Interviewer: What surface of the target does this binder cover?

Designer: A helical face of an HPt domain-containing protein from Pseudomonadaceae, where leucines, a methionine and a phenylalanine form a hydrophobic patch bordered by polar and charged residues. The structures are computed rather than measured, as is every verdict on whether a mutation strengthens, weakens or preserves binding.

Interviewer: The target sequence is: MPVTLPDLDQEVQANLRELMQDDFALLLATFRSDAQQRLHLMSYCLDCQDWEGFRQQAHSFKGSCGNIGARALEQSCLAAELAGQQADGDRAKQALADMRRCFQRLQPLLSP

The starting design, a 63-residue helical minibinder, is: MSFRELFAFLVLRTLKRHIKAAKNPKIKKAYQDTLAYVNGRPELSPEEKAGAILKVLVAGMKQ

Predicted complex (target, then binder):
Amino acid sequence: MPVTLPDLDQEVQANLRELMQDDFALLLATFRSDAQQRLHLMSYCLDCQDWEGFRQQAHSFKGSCGNIGARALEQSCLAAELAGQQADGDRAKQALADMRRCFQRLQPLLSP
Amino acid sequence: MSFRELFAFLVLRTLKRHIKAAKNPKIKKAYQDTLAYVNGRPELSPEEKAGAILKVLVAGMKQ
Repeated sequence: MPVTLPDLDQEVQANLRELMQDDFALLLATFRSDAQQRLHLMSYCLDCQDWEGFRQQAHSFKGSCGNIGARALEQSCLAAELAGQQADGDRAKQALADMRRCFQRLQPLLSP
Repeated sequence: MSFRELFAFLVLRTLKRHIKAAKNPKIKKAYQDTLAYVNGRPELSPEEKAGAILKVLVAGMKQ
């Protein structure tokens, strides 16, 4: 059982806020928009049993989550990536639901 | 533009801004060396370039 991961790594956020200055708000807004698009696309991939598409979206989103310190969401992306790699529809459905829950919790924590 | 591309672009722009503003010559050289490194390696992904840049920027902030 992995140790509970935080929804947001505050050190990563503090570093990005300091370094990015005025660009930080744009970064967060773009992350939110990108996340919504990916969750939609992954749902479509799941419905069509496009496992390589599902895996690729999960893999790319995992990298984006890592970049901003979204640790719990990053972990759920890894689970989704592995499920897509294995063409395991039940695990893919569960991982996508977990990603949505993690993203919902994350949203109020992302502040400029 | 995708988030991964935007992130890499903003991190690179941040490095260039820090090079311009840096007063400490050792820190400035470290930033410049990192810029040369990522510019000289087209095979690096946007994530790899951003990672190298963030590492040197965070190190410079702690000086």

The first step is R13->E + T14->S, in the binder's first helix. What happens?

Designer: R13 forms a salt bridge with target D23, and T14 rests against target L19. The pair is predicted to be helpful and becomes the running best. E13 has no lasting contact, but S14 hydrogen-bonds to the backbone of target L19, and binder F7 reaches target M20. The smaller serine may let the helix settle closer, though this step cannot separate the mutations.

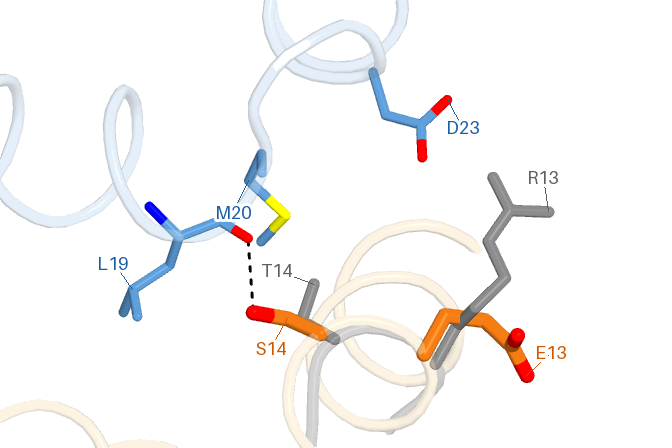
R13->E + T14->S near target L19, M20 and D23, with old side chains gray, new ones orange and target residues blue. Dashes in these pictures mark polar contacts in a single prediction; the text counts only contacts that most of the models share.

Interviewer: What about H18->I + L54->W on that background?

Designer: H18 grazes target L19, and L54, in the third helix, grazes target L16 and L19. The change is predicted to be harmless, and the running best stays. I18 remains peripheral, while W54 lies against target N15, L16 and L19. Binder F7 loses target L16, so one contact may simply replace another.

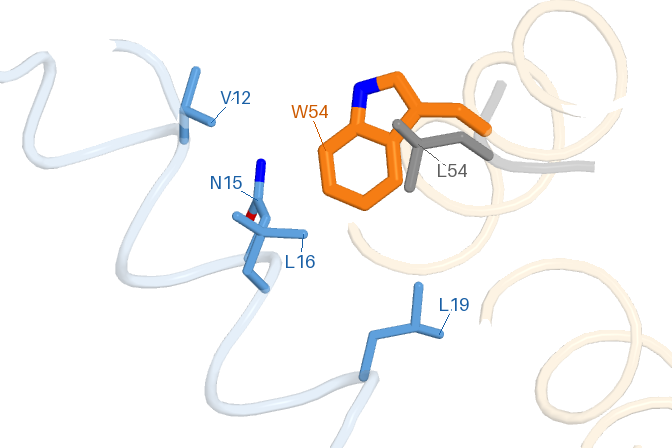
L54->W beside target V12, N15, L16 and L19.

Interviewer: How does L10->D + S14->W fare?

Designer: L10 sits against target M20, D23 and L27, and S14 bonds to the target's L19 backbone. This is a large predicted loss. The binder cannot be placed reliably, so there are no new contacts to read. Plausibly, aspartate is unwelcome between hydrophobic residues and another acid, and tryptophan crowds the serine's site.

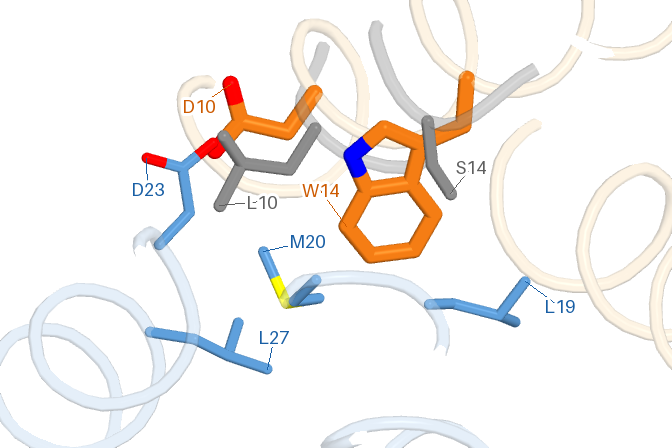
L10->D + S14->W with target L19, M20, D23 and L27.

Interviewer: And R17->H alone?

Designer: R17, in the first helix, hydrogen-bonds to the backbone of target L19. The mutation is expected to hurt. H17 holds no steady contact, binder S14 loses its backbone bond, and binder F7 leaves target M20, although binder E47 gains target R38 and S60. Histidine is probably too short to secure this end of the helix.

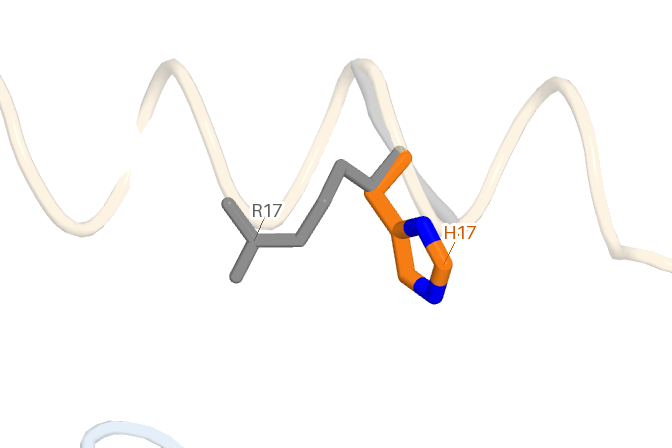
R17->H, with the old binder laid onto the new pose.

Interviewer: What does V11->L + V58->A do?

Designer: V11, in the first helix, brushes target M20, and V58, in the third, brushes target N15. The pair is predicted to be tolerated but is not carried forward. L11 meets target M20 more fully, while A58 loses contact. Either both effects are minor or they cancel.

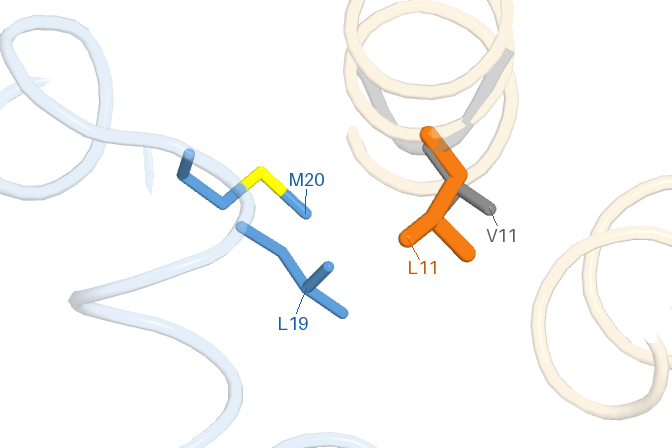
V11->L next to target L19 and M20.

Interviewer: Where does H18->F + M61->K land?

Designer: H18 only skims target L19, whereas M61, in the third helix, lies across target N15, E18 and L19. The combination is predicted to be very damaging. F18 does press against target L19, and K61 forms a salt bridge with target E18. That bridge may be poor compensation for methionine's broad packing, but the phenylalanine could also be responsible.

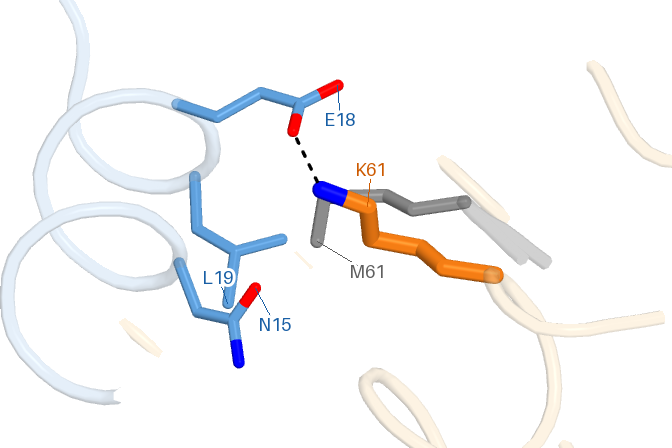
M61->K with target N15, E18 and L19.

Interviewer: What about E13->R + Y31->F?

Designer: Neither E13 nor Y31, in the binder's second helix, contacts the target consistently. The predicted effect is neutral, leaving the running best unchanged. R13 regains its salt bridge with target D23, the new phenylalanine makes no steady contact, and binder L6 loses target L27. The bridge seems worth little here, which points to serine as the likelier source of the first step's gain.

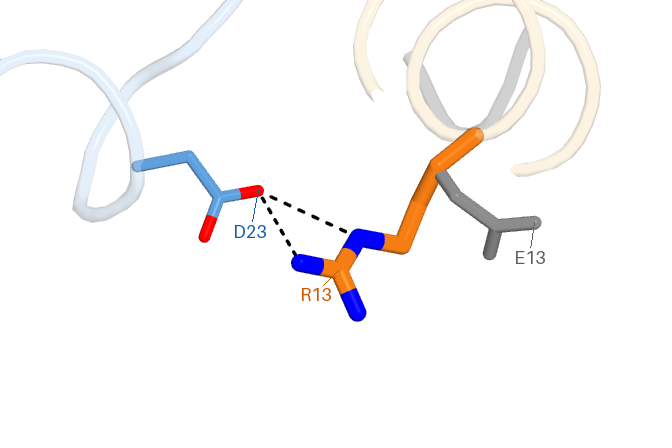
E13->R and target D23.

Interviewer: How about F7->V + S14->Y?

Designer: F7 reaches from the first helix to target L16, M20, L27 and N67, and S14 has its bond to target L19. These are expected to hurt badly. V7 keeps only target L27. Y14 lies against target L19 and M20 and hydrogen-bonds to target D23 and the M20 backbone, but binder R17 loses its backbone bond. Valine probably leaves the hydrophobic patch underfilled, and tyrosine may disturb its neighbours.

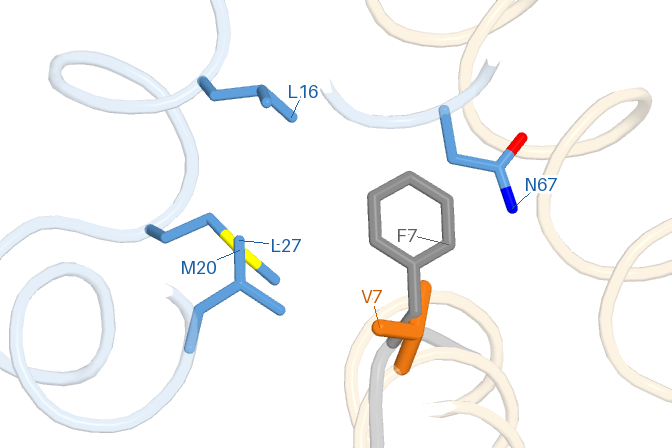
F7->V among target L16, M20, L27 and N67.

Interviewer: And H18->I + V58->N?

Designer: H18 and V58 lightly touch target L19 and N15, respectively. The result is a predicted loss. Both replacements keep those faint contacts; binder S14 gains packing against target L19 while binder M61 loses it. Since I18 is tolerated alongside W54, suspicion falls on asparagine, which is generally unfavorable in helices.

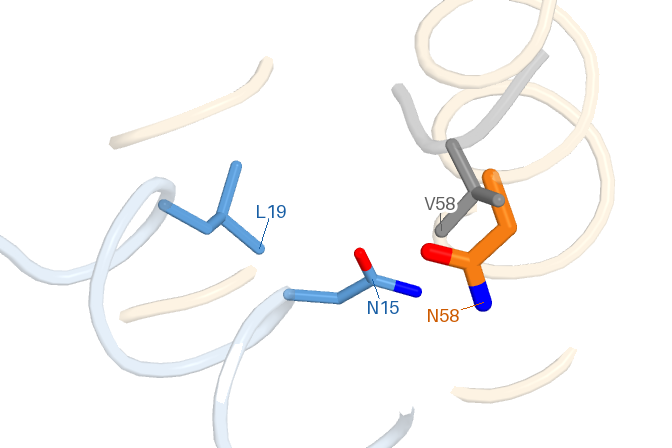
V58->N near target N15 and L19.

Interviewer: What comes of V11->I + S14->T?

Designer: V11 just reaches target M20, and S14 bonds to the target's L19 backbone. The pair is predicted to be harmful. I11 rests on target M20 and T14 on target L19, but binder positions 14 and 17 both lose their backbone bonds. Threonine's extra methyl may obstruct a close approach, consistent with the first step.

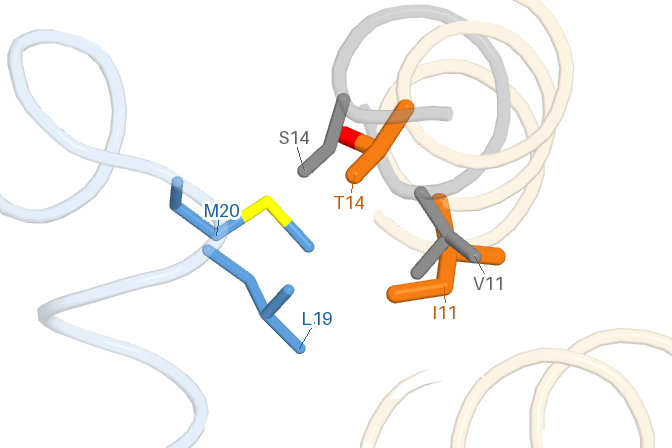
V11->I + S14->T beside target L19 and M20.

Interviewer: How does F7->W + R17->K fare?

Designer: F7 contacts target L16, M20, L27 and N67, and R17 bonds to the backbone of target L19. This is a predicted gain, and both mutations enter the running best. W7 retains target L16, L27 and N67, while K17 forms a salt bridge with target D23. The larger ring may fill the patch better, or the new charge pair may contribute.

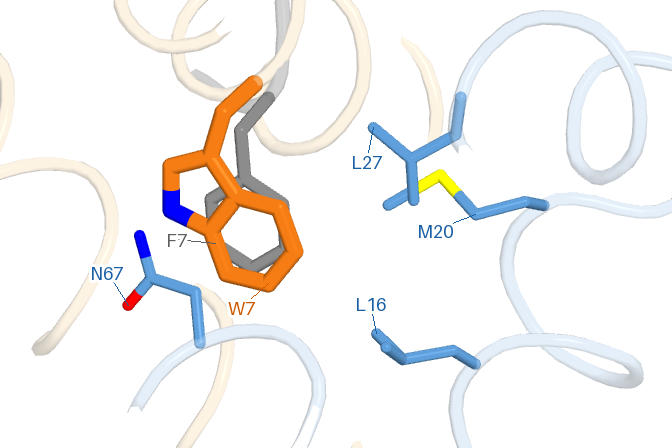
F7->W among target L16, M20, L27 and N67.

Interviewer: What about L10->F + K17->I?

Designer: L10 lies against target M20, D23 and L27, and K17 pairs with that same aspartate. The change is predicted to be severely harmful, and no trustworthy arrangement of the complex emerges. Phenylalanine may be too bulky for the leucine's space, and isoleucine cannot supply lysine's polar contact.

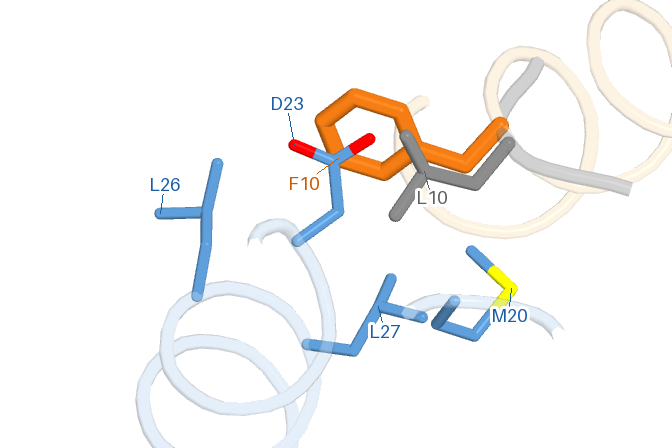
L10->F with target M20, D23, L26 and L27.

Interviewer: And L10->I + S14->L?

Designer: L10 again starts against target M20, D23 and L27, with S14 bonded to target L19. The predicted loss is large. I10 touches target D23 and L26, and L14 trades the hydrogen bond for packing against target L19 and M20. Binder F3 loses target I68, and binder L6 loses target L26 and L27. Altered branching, added bulk or both apparently unsettle the first helix.

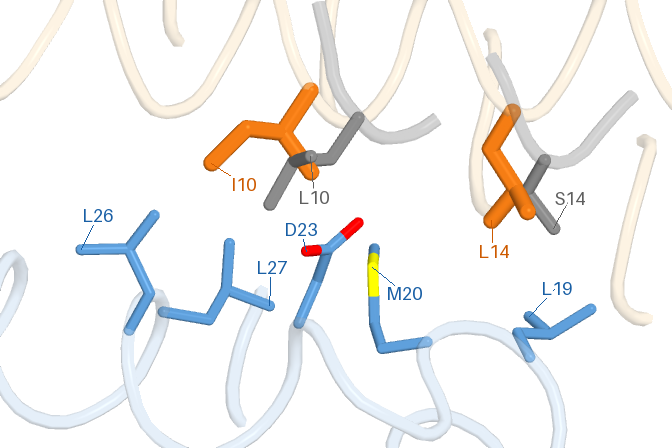
L10->I + S14->L near target L19, M20, D23, L26 and L27.

Interviewer: What does R4->V + V58->S do?

Designer: R4, early in the first helix, skims target R38, S60 and S64, while V58 now rests on target N15. The pair is expected to hurt greatly. V4 only brushes target S64, S58 has no stable contact, and binder K62 loses its salt bridge with target E11. The third helix's end may loosen, but with alanine tolerated at 58 earlier, the contacts do not fully explain so large an effect.

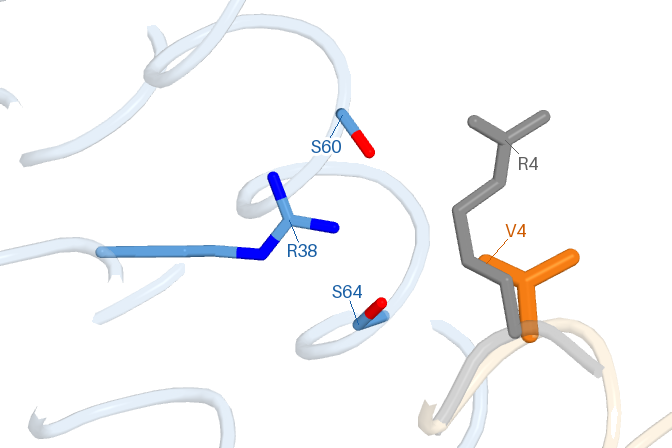
R4->V beside target R38, S60 and S64.

Interviewer: What happens with K17->R alone?

Designer: K17 has its salt bridge with target D23. Arginine is predicted to be tolerated, and the running best keeps lysine. R17 bonds to the target's L19 backbone instead, so either long, basic side chain seems to serve. That also points to W7 as the source of the gain from F7->W + R17->K.

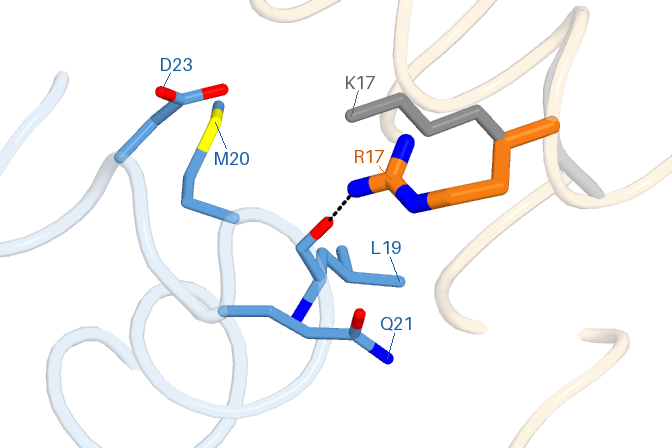
K17->R with target L19, M20, Q21 and D23.

Interviewer: And L6->K?

Designer: L6, in the first helix, lies against target L26, L27 and T30. The mutation is predicted to be advantageous and joins the running best. K6 keeps target L26 and T30, and the binder shifts: its F3 leaves target L27, F31 and S64 for target S33 and Q37, and its R4 nears the like-charged target R38. Lysine's carbon chain may preserve packing while its charged tip faces water, though the contacts do not clearly explain the gain.

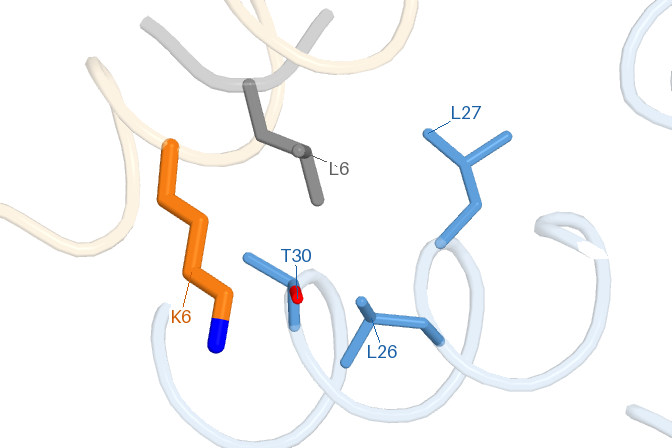
L6->K next to target L26, L27 and T30.

Interviewer: How about L10->V + L54->K?

Designer: L10 now sits on target L26 and L27, and L54 on target L16 and N67. The pair is predicted to be highly damaging. V10 touches target M20 and D23, K54 hydrogen-bonds to the backbone of target N67, and the binder shifts, returning its F3 to the earlier site. The shifted arrangement may depend on one or both leucines.

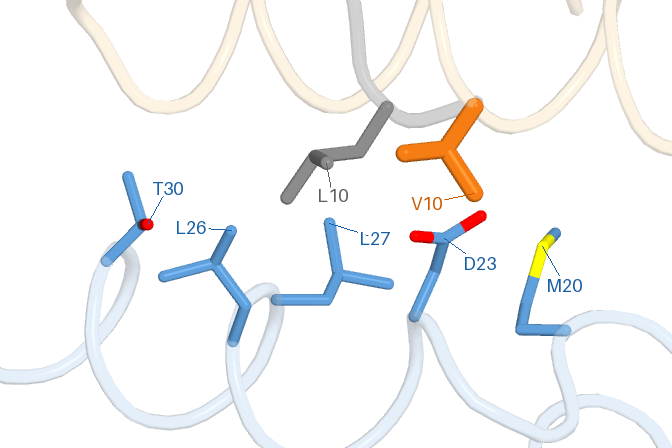
L10->V among target M20, D23, L26, L27 and T30.

Interviewer: What comes of H18->K?

Designer: In the running best, H18 rests against target L19. Lysine brings a large predicted loss and scarcely reaches that leucine. Lost ring packing, or a charge beside a hydrophobic residue, may be responsible, though the contact change is small for such an outcome.

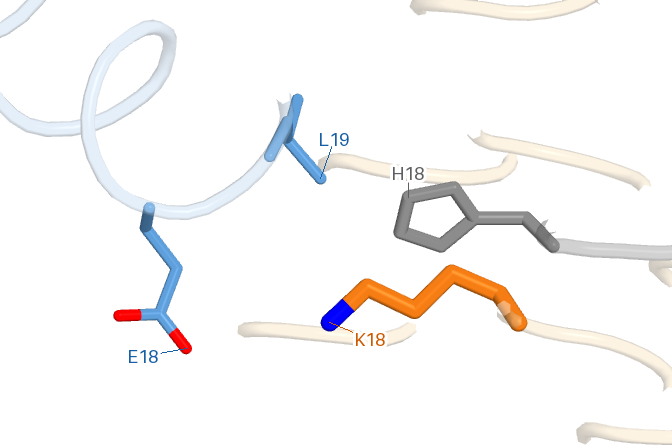
H18->K near target E18 and L19.

Interviewer: Which design is best overall?

Designer: The one carrying L6->K + F7->W + R13->E + T14->S + R17->K, a large predicted gain over the start, with a confidently modelled interface. Its sequence is: MSFREKWAFLVLESLKKHIKAAKNPKIKKAYQDTLAYVNGRPELSPEEKAGAILKVLVAGMKQ

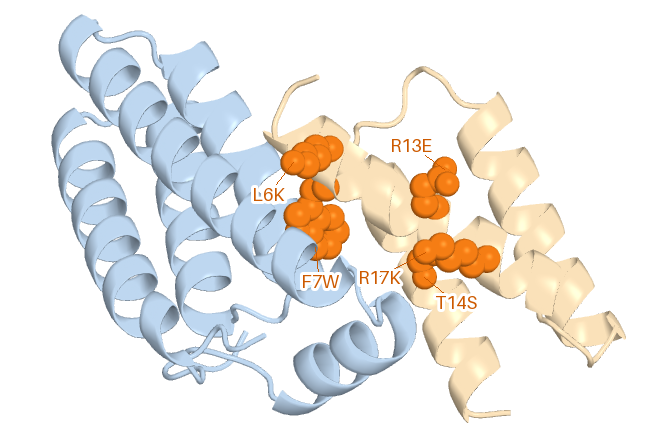
The whole final complex, with the target pale blue, the binder pale orange and side chains that differ from the start as orange spheres.

Interviewer: So what does this target want from a binder?

Designer: The predictions favor a first helix with a large aromatic at 7, where tryptophan covers target L27, T30, F31, N67 and I68 and bonds to the L27 backbone. They also favor lysine at binder position 6, leucine at 10, a small serine at 14 bonding to the target's L19 backbone, lysine or arginine at 17, and histidine over lysine at 18.

In the modelled third helix, binder L54, L57, V58 and M61 supply hydrophobic packing around target N15, L16 and L19. Binder E47 and K62 flank them with salt bridges to target R38 and E11, though neither is tested by mutation.

The clearest things to avoid in the binder are histidine at 17 and lysine at 18. Paired mutations also argue, less directly, against shrinking 7, replacing leucine at 10, enlarging 14, or putting polar residues at 54, 58 or 61. Overall, the predictions favor well-fitted packing and a close approach to the target's backbone over simply adding salt bridges.